# Mutating a minibinder against a SEC-C domain-containing protein

The target is a SEC-C domain-containing protein from an Anaerolineae bacterium.

Target sequence: MMKISPNAPCPCGRGLKYKKCCGALHRGQPAVTPEDLMRSRYSAYALKNVAYIMKTTHPLSPHYQANPAAWEAQLKIFCDTTRFEKLNVLSTQKGSTPDEGYVTYRATMFQGTRDISSTERSLFRRLQGRWLYVEGK

Starting binder: NNLPRIFLFFIALYFALQRILIKLKRKALRKFLALEAKKKKKDDDGDEDDDEEDIDELQIIINKLEAIANYLFNKAMSYYDAYKKRQ

Nothing here is measured in a lab; every structure and outcome is a computed prediction.

1. Ile22, in the binder's first helix, only grazes Pro62 and His63 in a target loop. Is the Ile22 to Tyr mutant predicted to outperform the starting design? Result: Yes, and it becomes the running best. Tyr22 packs against both residues, probably because a broad aromatic ring reaches and covers their rings better. The gain comes although binder Arg26 loses its salt bridge to target Glu135.

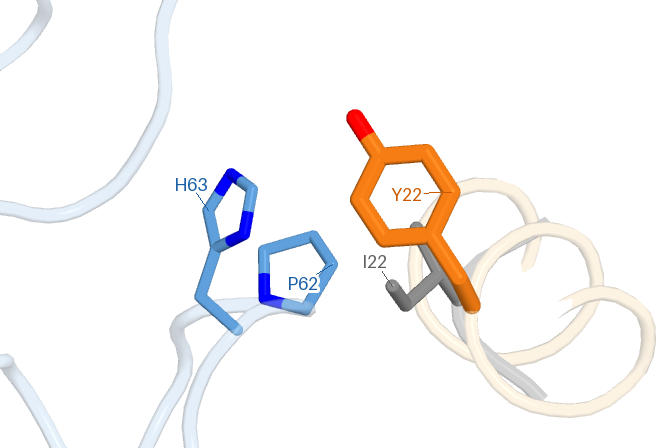
Ile22 to Tyr beside target Pro62 and His63, with the old side chain gray, the new one orange and target residues blue. These views use one predicted model apiece and draw its polar contacts as dashes; only those that persist from model to model count as bonds in the text.

2. Binder Arg26 rests on target Pro62, and Phe73, in the second helix, lies against target Ala69 and Ala70. Do Arg26 to Lys and Phe73 to Trp reduce predicted affinity? Result: No, it seems to increase, and both are kept. Lys26 stays on Pro62, while Trp73 covers target Ala70 and Ala73. The larger ring may suit this flat, alanine-rich helix surface, but neither mutation is tested alone.

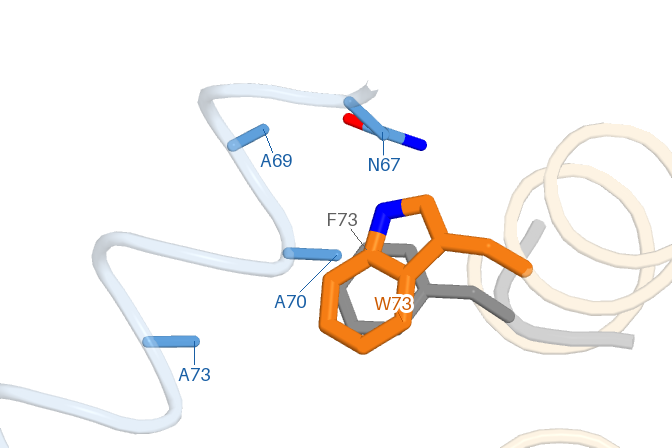
Phe73 to Trp with target Asn67, Ala69, Ala70 and Ala73.

3. Asp50, in the binder's second helix, makes no lasting contact with the target. Would predicted binding be better or worse after Asp50 to Lys? Result: Neither, it should be similar, so Asp50 stays. The lysine finds no partner either, which likely explains why reversing the charge matters so little.

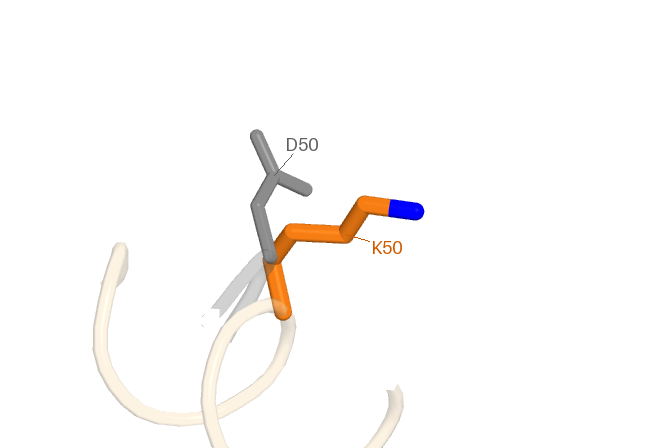
Asp50 to Lys, with no target residue near enough to draw.

4. In the first helix, binder Tyr14 hydrogen-bonds to target Gln65 and Gln74, and Tyr22 sits on target Pro62 and His63. Up, down or flat: modelled binding after Tyr14 to Glu and Tyr22 to Leu? Result: Down, and both are dropped. Glu14 bonds only to Gln74, while Leu22 keeps the tyrosine's partners. Binder Gln18 settles onto Gln65, but binder Phe32 leaves target Leu60. Losing aromatic surface may be the cost, at either position or both.

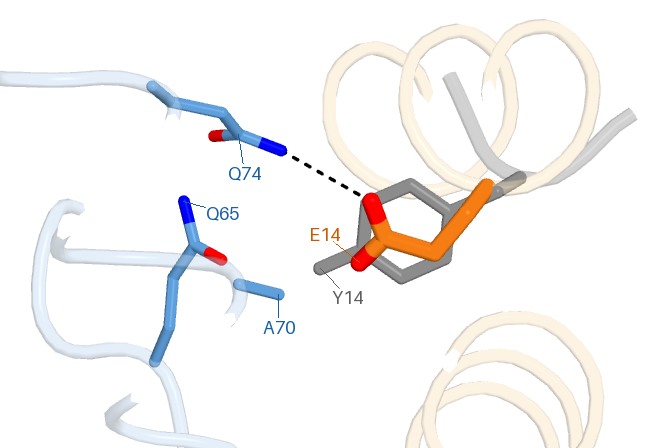
Tyr14 to Glu with target Gln65, Ala70 and Gln74.

5. Binder Glu36 forms a salt bridge with target Arg125. In the second helix, Glu66 brushes target Tyr64 and Ala66, Asn70 brushes target Asn67, and Trp73 covers target Ala70 and Ala73. Is it fair to say that Glu36 to Lys, Glu66 to Ile, Asn70 to Leu and Trp73 to Leu together improve predicted binding? Result: No, the mutant badly underperforms and is discarded. No reliable bound arrangement emerges. Lys36 would face a like charge and Leu73 would cover less surface, but the blame cannot be apportioned.

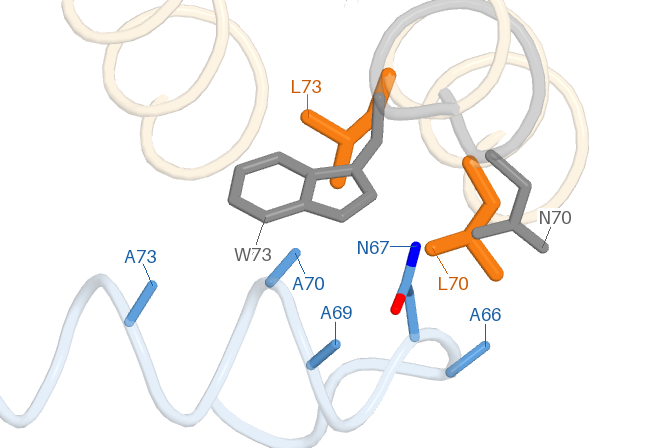
Trp73 to Leu and Asn70 to Leu, overlaid on the running best's pose, near target Ala66, Asn67, Ala70 and Ala73.

6. Binder Leu29 nestles against target Pro62, Val134 and Glu135. Three other binder residues make only glancing contact: Gln18 with target Gln65, Leu33 with target Leu123 and Arg125, and Asn74 with target Asn67. Is a mutant with Gln18 to Phe, Leu29 to Arg, Leu33 to Phe and Asn74 to Arg expected to outperform the running best? Result: No, it falls far behind and is set aside. Its position on the target becomes uncertain. Forcing a charge against proline and valine at position 29 is one plausible cause.

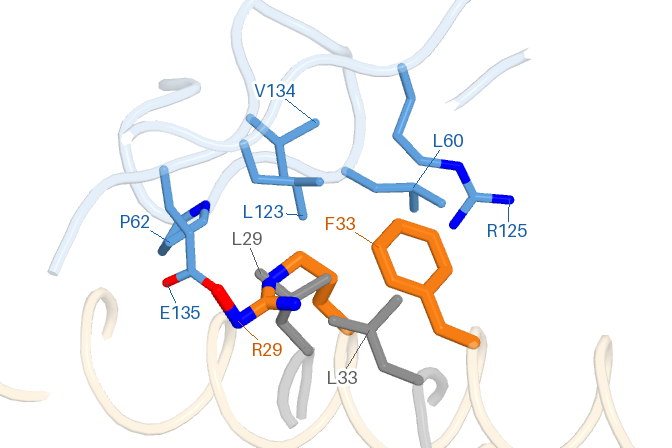
Leu29 to Arg and Leu33 to Phe near target Leu60, Pro62, Leu123, Arg125, Val134 and Glu135.

7. Phe32, in the binder's first helix, leans on target Leu60. Does Phe32 to Tyr reduce predicted affinity? Result: No, it seems steady, and the running best stands. Tyr32 leans on the same leucine, so the ring presumably does the work and the hydroxyl adds little.

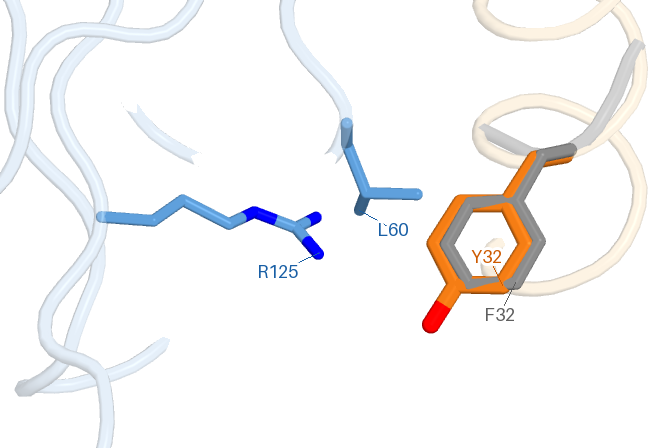
Phe32 to Tyr with target Leu60 and Arg125.

8. Binder Tyr14 hydrogen-bonds to target Gln65 and Gln74. Would modelled binding be better or worse after Tyr14 to Phe? Result: Neither, it should be similar, and Tyr14 stays. Without the hydroxyl, the ring gives up its hydrogen bonds and packs against target Ala70, which may compensate.

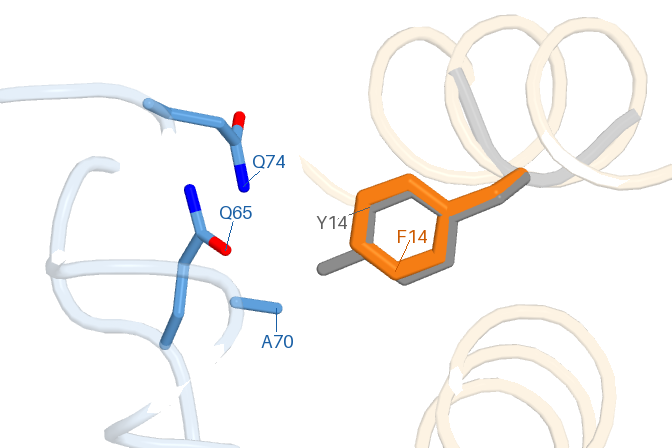
Tyr14 to Phe with target Gln65, Ala70 and Gln74.

9. Binder Ala28 and Lys39, in the first helix, and Asp47, in the second, have no regular target partners. Up, down or flat: predicted binding after Ala28 to Arg, Lys39 to Ile and Asp47 to Glu? Result: Up, and all three carry forward. Arg28 just reaches target Pro59, Leu60 and Ser61, while Ile39 and Glu47 remain out of contact. Binder Glu66 now packs against target Ala66. The gain might reflect the arginine's reach or a small shift in seating.

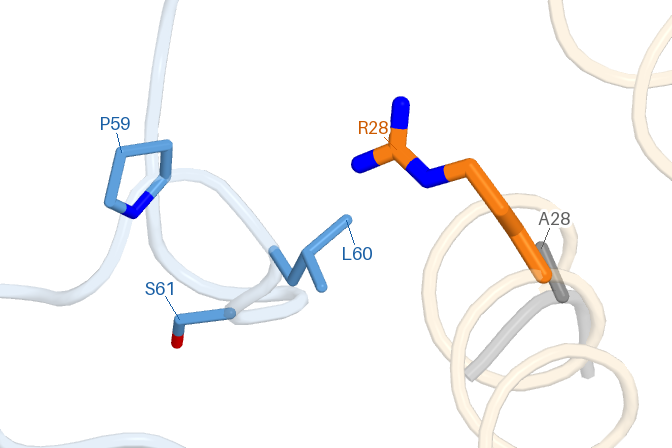
Ala28 to Arg beside target Pro59, Leu60 and Ser61.

10. In the new running best, binder Tyr14 still bonds to target Gln65 and Gln74. Is it fair to say that Tyr14 to Phe now improves predicted binding? Result: No, performance is on par, so the tyrosine remains. Phe14 again lies against target Ala70, suggesting that either ring serves here.

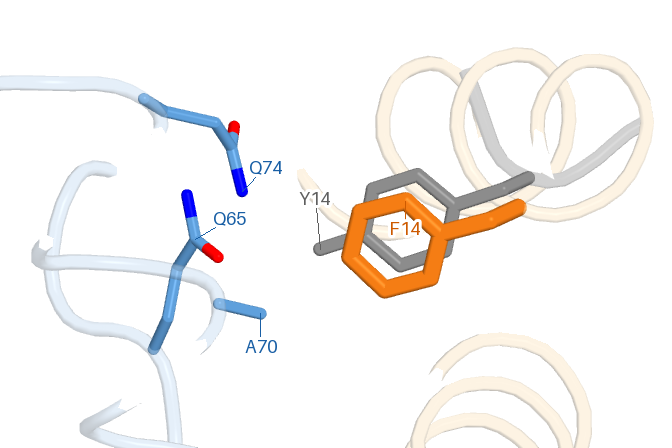
Tyr14 to Phe with target Gln65, Ala70 and Gln74.

11. Binder Gln18 grazes target Gln65, Phe32 rests on target Leu60, Asn70 now hydrogen-bonds to target Asn67, and Tyr80 has no stable partner. Is a mutant with Gln18 to Met, Phe32 to Tyr, Asn70 to Thr and Tyr80 to Leu predicted to outperform the running best? Result: Yes, and it takes over. Met18 packs against Gln65, Tyr32 stays on Leu60, Thr70 only skims Asn67, and Leu80 stays clear. Tyr32 made no difference alone, so methionine's flexible, nonpolar chain is an attractive explanation, though an unproven one.

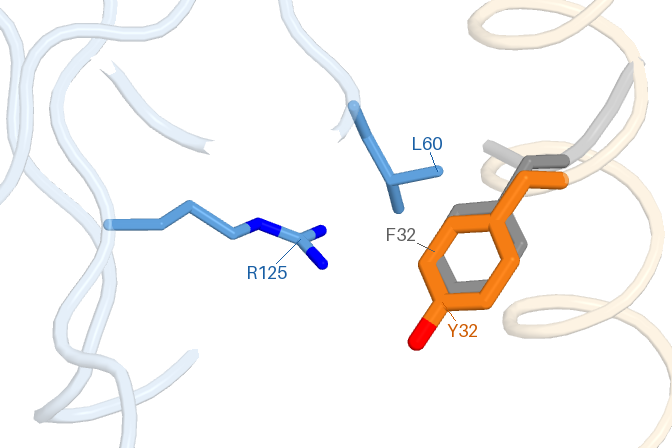
Phe32 to Tyr with target Leu60 and Arg125.

12. Binder Arg28 skims target Pro59, Leu60 and Ser61, and Leu29 meets target Pro62, Val134 and Glu135. Binder Tyr32 and Glu66 lie on target Leu60 and Ala66, respectively. Do Arg28 to Gln, Leu29 to Met, Tyr32 to Gln and Glu66 to Gln reduce predicted affinity? Result: Yes, it seems to decrease, and none is kept. Gln28 loses contact, Met29 trades Pro62 for Leu60, and Gln32 and Gln66 keep their partners. Binder Lys26 takes over a salt bridge to Glu135 from binder Arg30, which also leaves the like charge of target Lys137. Poorer nonpolar cover of the loop may be responsible.

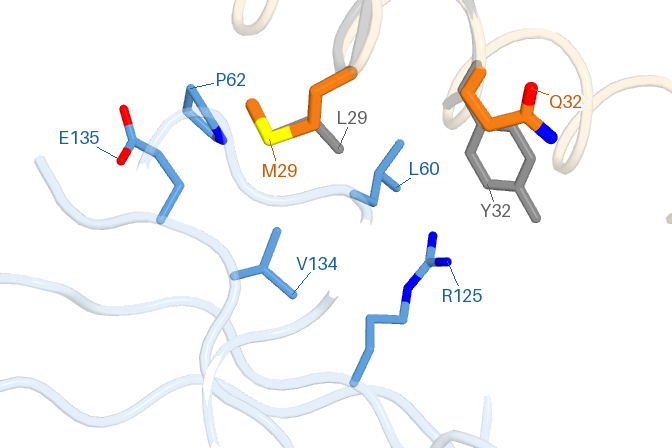
Leu29 to Met and Tyr32 to Gln near target Leu60, Pro62, Arg125, Val134 and Glu135.

13. Glu48 and Lys75, in the binder's second helix, do not engage the target. Would predicted binding be better or worse after Glu48 to Ile and Lys75 to Met? Result: Neither, it should be similar, and the running best is unchanged. The new side chains also stay clear, so their nonpolar surface presumably has nothing on the target to cover.

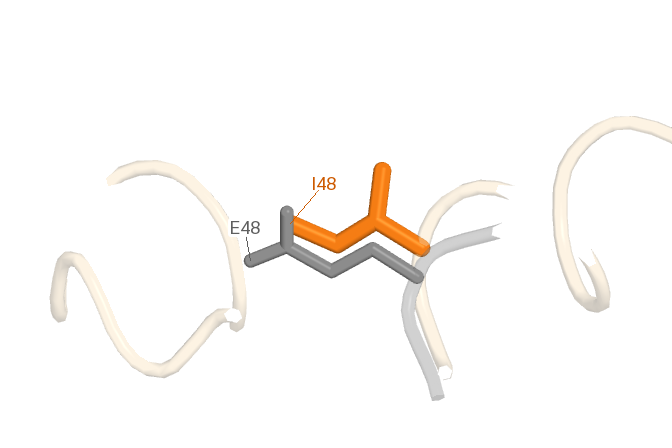
Glu48 to Ile, with no target residue near enough to draw.

14. Binder Lys41, in the first helix, and Ile61 and Leu72, in the second, lack steady target contacts. Up, down or flat: modelled binding after Lys41 to Ala, Ile61 to Glu and Leu72 to Tyr? Result: Sharply down, and all are rejected. No dependable pose is found, which the target contacts cannot explain. Perhaps a charge at 61 or a bulky ring at 72 disturbs packing between the binder's own helices.

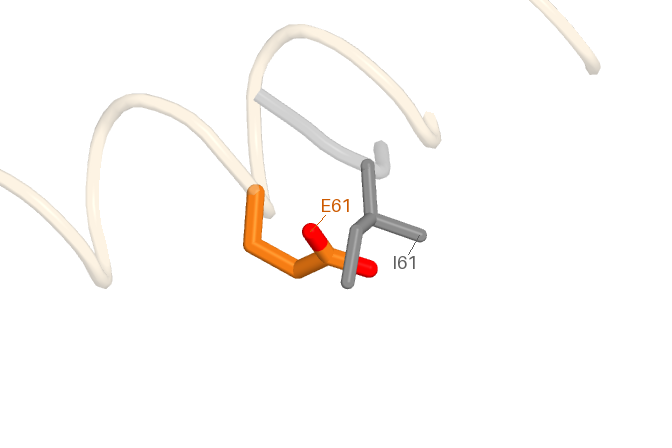
Ile61 to Glu, overlaid on the running best's pose, with no target residue near enough to draw.

15. Lys25, in the binder's first helix, lies along target Pro62 and hydrogen-bonds to the backbone of target Tyr64. Is it fair to say that Lys25 to Tyr improves predicted binding? Result: No, it underperforms, and Lys25 stays. Tyr25 keeps the proline contact but loses the backbone bond, which lysine's flexible reach and amino tip probably suit better. Elsewhere, binder Tyr14 swaps its hydrogen bonds for packing on target Ala70, Lys40 bonds to target Ser96, and Arg30 moves away from target Lys137.

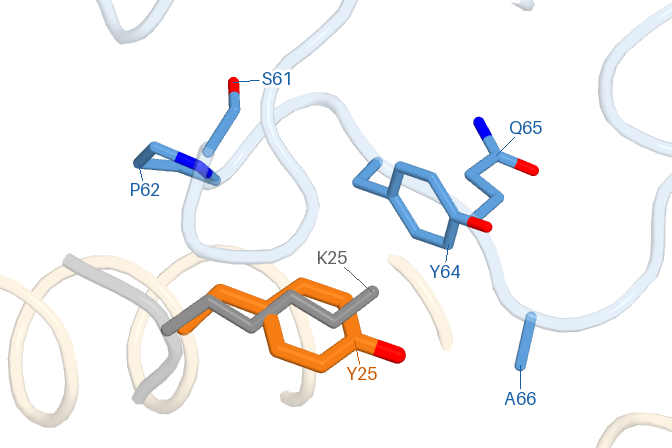
Lys25 to Tyr with target Ser61, Pro62, Tyr64, Gln65 and Ala66.

16. Binder Tyr14 bonds to target Gln65 and Gln74, and Glu66 rests against target Ala66. Is a mutant with Tyr14 to Phe and Glu66 to Asp expected to outperform the running best? Result: No, it does far worse and is dropped. It has no trustworthy placement on the target. Phe14 is tolerated in earlier designs, so suspicion falls on Asp66, which is shorter and less suited to a helix, or on the combination.

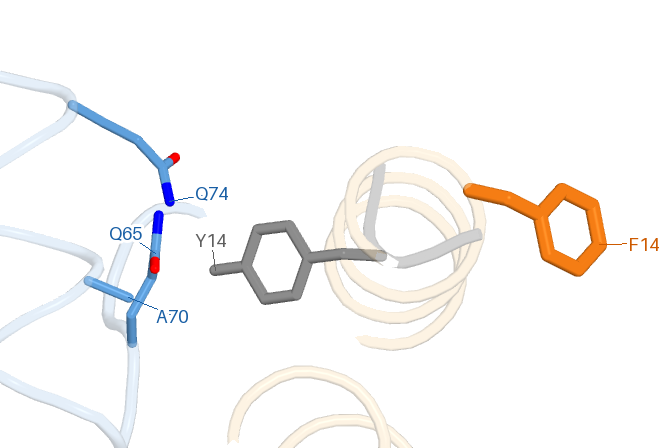
Tyr14 to Phe, overlaid on the running best's pose, with target Gln65, Ala70 and Gln74.

17. Binder Ala37, in the first helix, and Leu72 and Lys75, in the second, have no consistent target partners. Do Ala37 to Arg, Leu72 to Tyr and Lys75 to Met reduce predicted affinity? Result: Yes, it seems to fall steeply, and none is adopted. No convincing complex forms, and lost side-chain contacts offer no explanation. Met75 is tolerated in mutant 13, whereas Tyr72 also appears in mutant 14, making it the leading suspect, though it is never isolated.

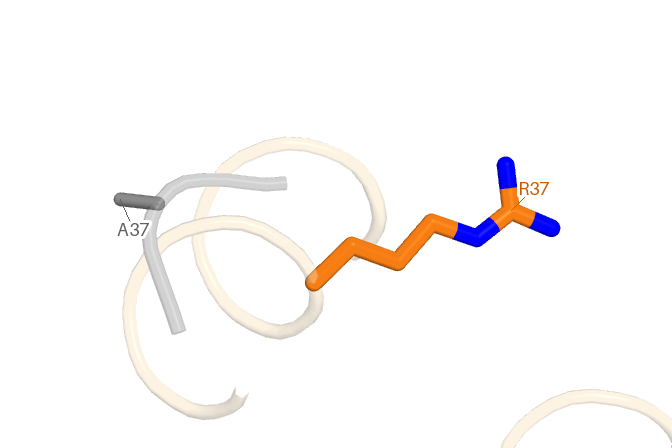
Ala37 to Arg, overlaid on the running best's pose, with no target residue near enough to draw.

The best design overall is mutant 11, which includes the mutations from mutants 1, 2 and 9. It has a confidently modelled interface and is predicted to bind far better than the starting design.

Final binder: NNLPRIFLFFIALYFALMRILYKLKKKRLRKYLALEAKIKKKDDDGEEDDDEEDIDELQIIINKLEAIATYLWNKAMSYLDAYKKRQ

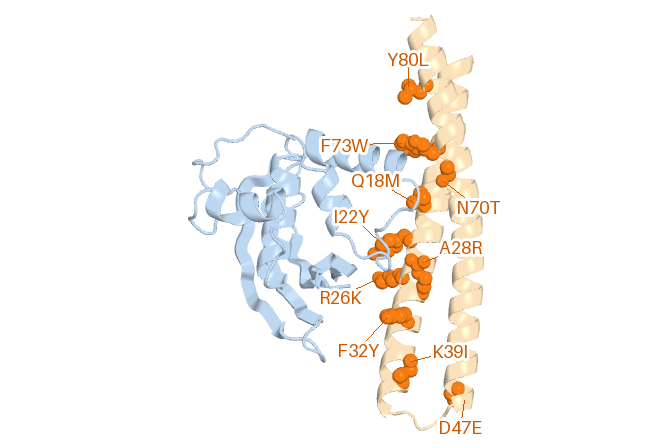
The final complex, with the target pale blue, the binder pale orange and side chains that differ from the start as orange spheres.

What does this target want from a binder? The predictions favor close cover of its loop from Leu60 to Ala66. The clearest evidence is for tyrosine at binder position 22, over target Pro62 and His63, and lysine at 25, reaching the backbone of target Tyr64. With less certainty, they favor methionine at 18 on target Gln65, lysine at 26 on Pro62, leucine at 29 between Pro62 and Val134, and glutamate at 66 on Ala66. Either tyrosine or phenylalanine serves at 14 and 32.

On the target's helix, the favored design places binder Phe15 against Gln74 and the broad ring of Trp73 over Ala70 and Ala73. On the target's strands, it pairs opposite charges: binder Arg30 with Glu135, and binder Glu36 with Arg125.

The predictions argue against tyrosine at 25. Mutants with several changes also suggest avoiding the loss of aromatic rings at the interface, positive charges at 29 or 36, and aspartate at 66. Binder Ile61 and Leu72 are best left alone too, since they may support the fold that holds the contact residues in place.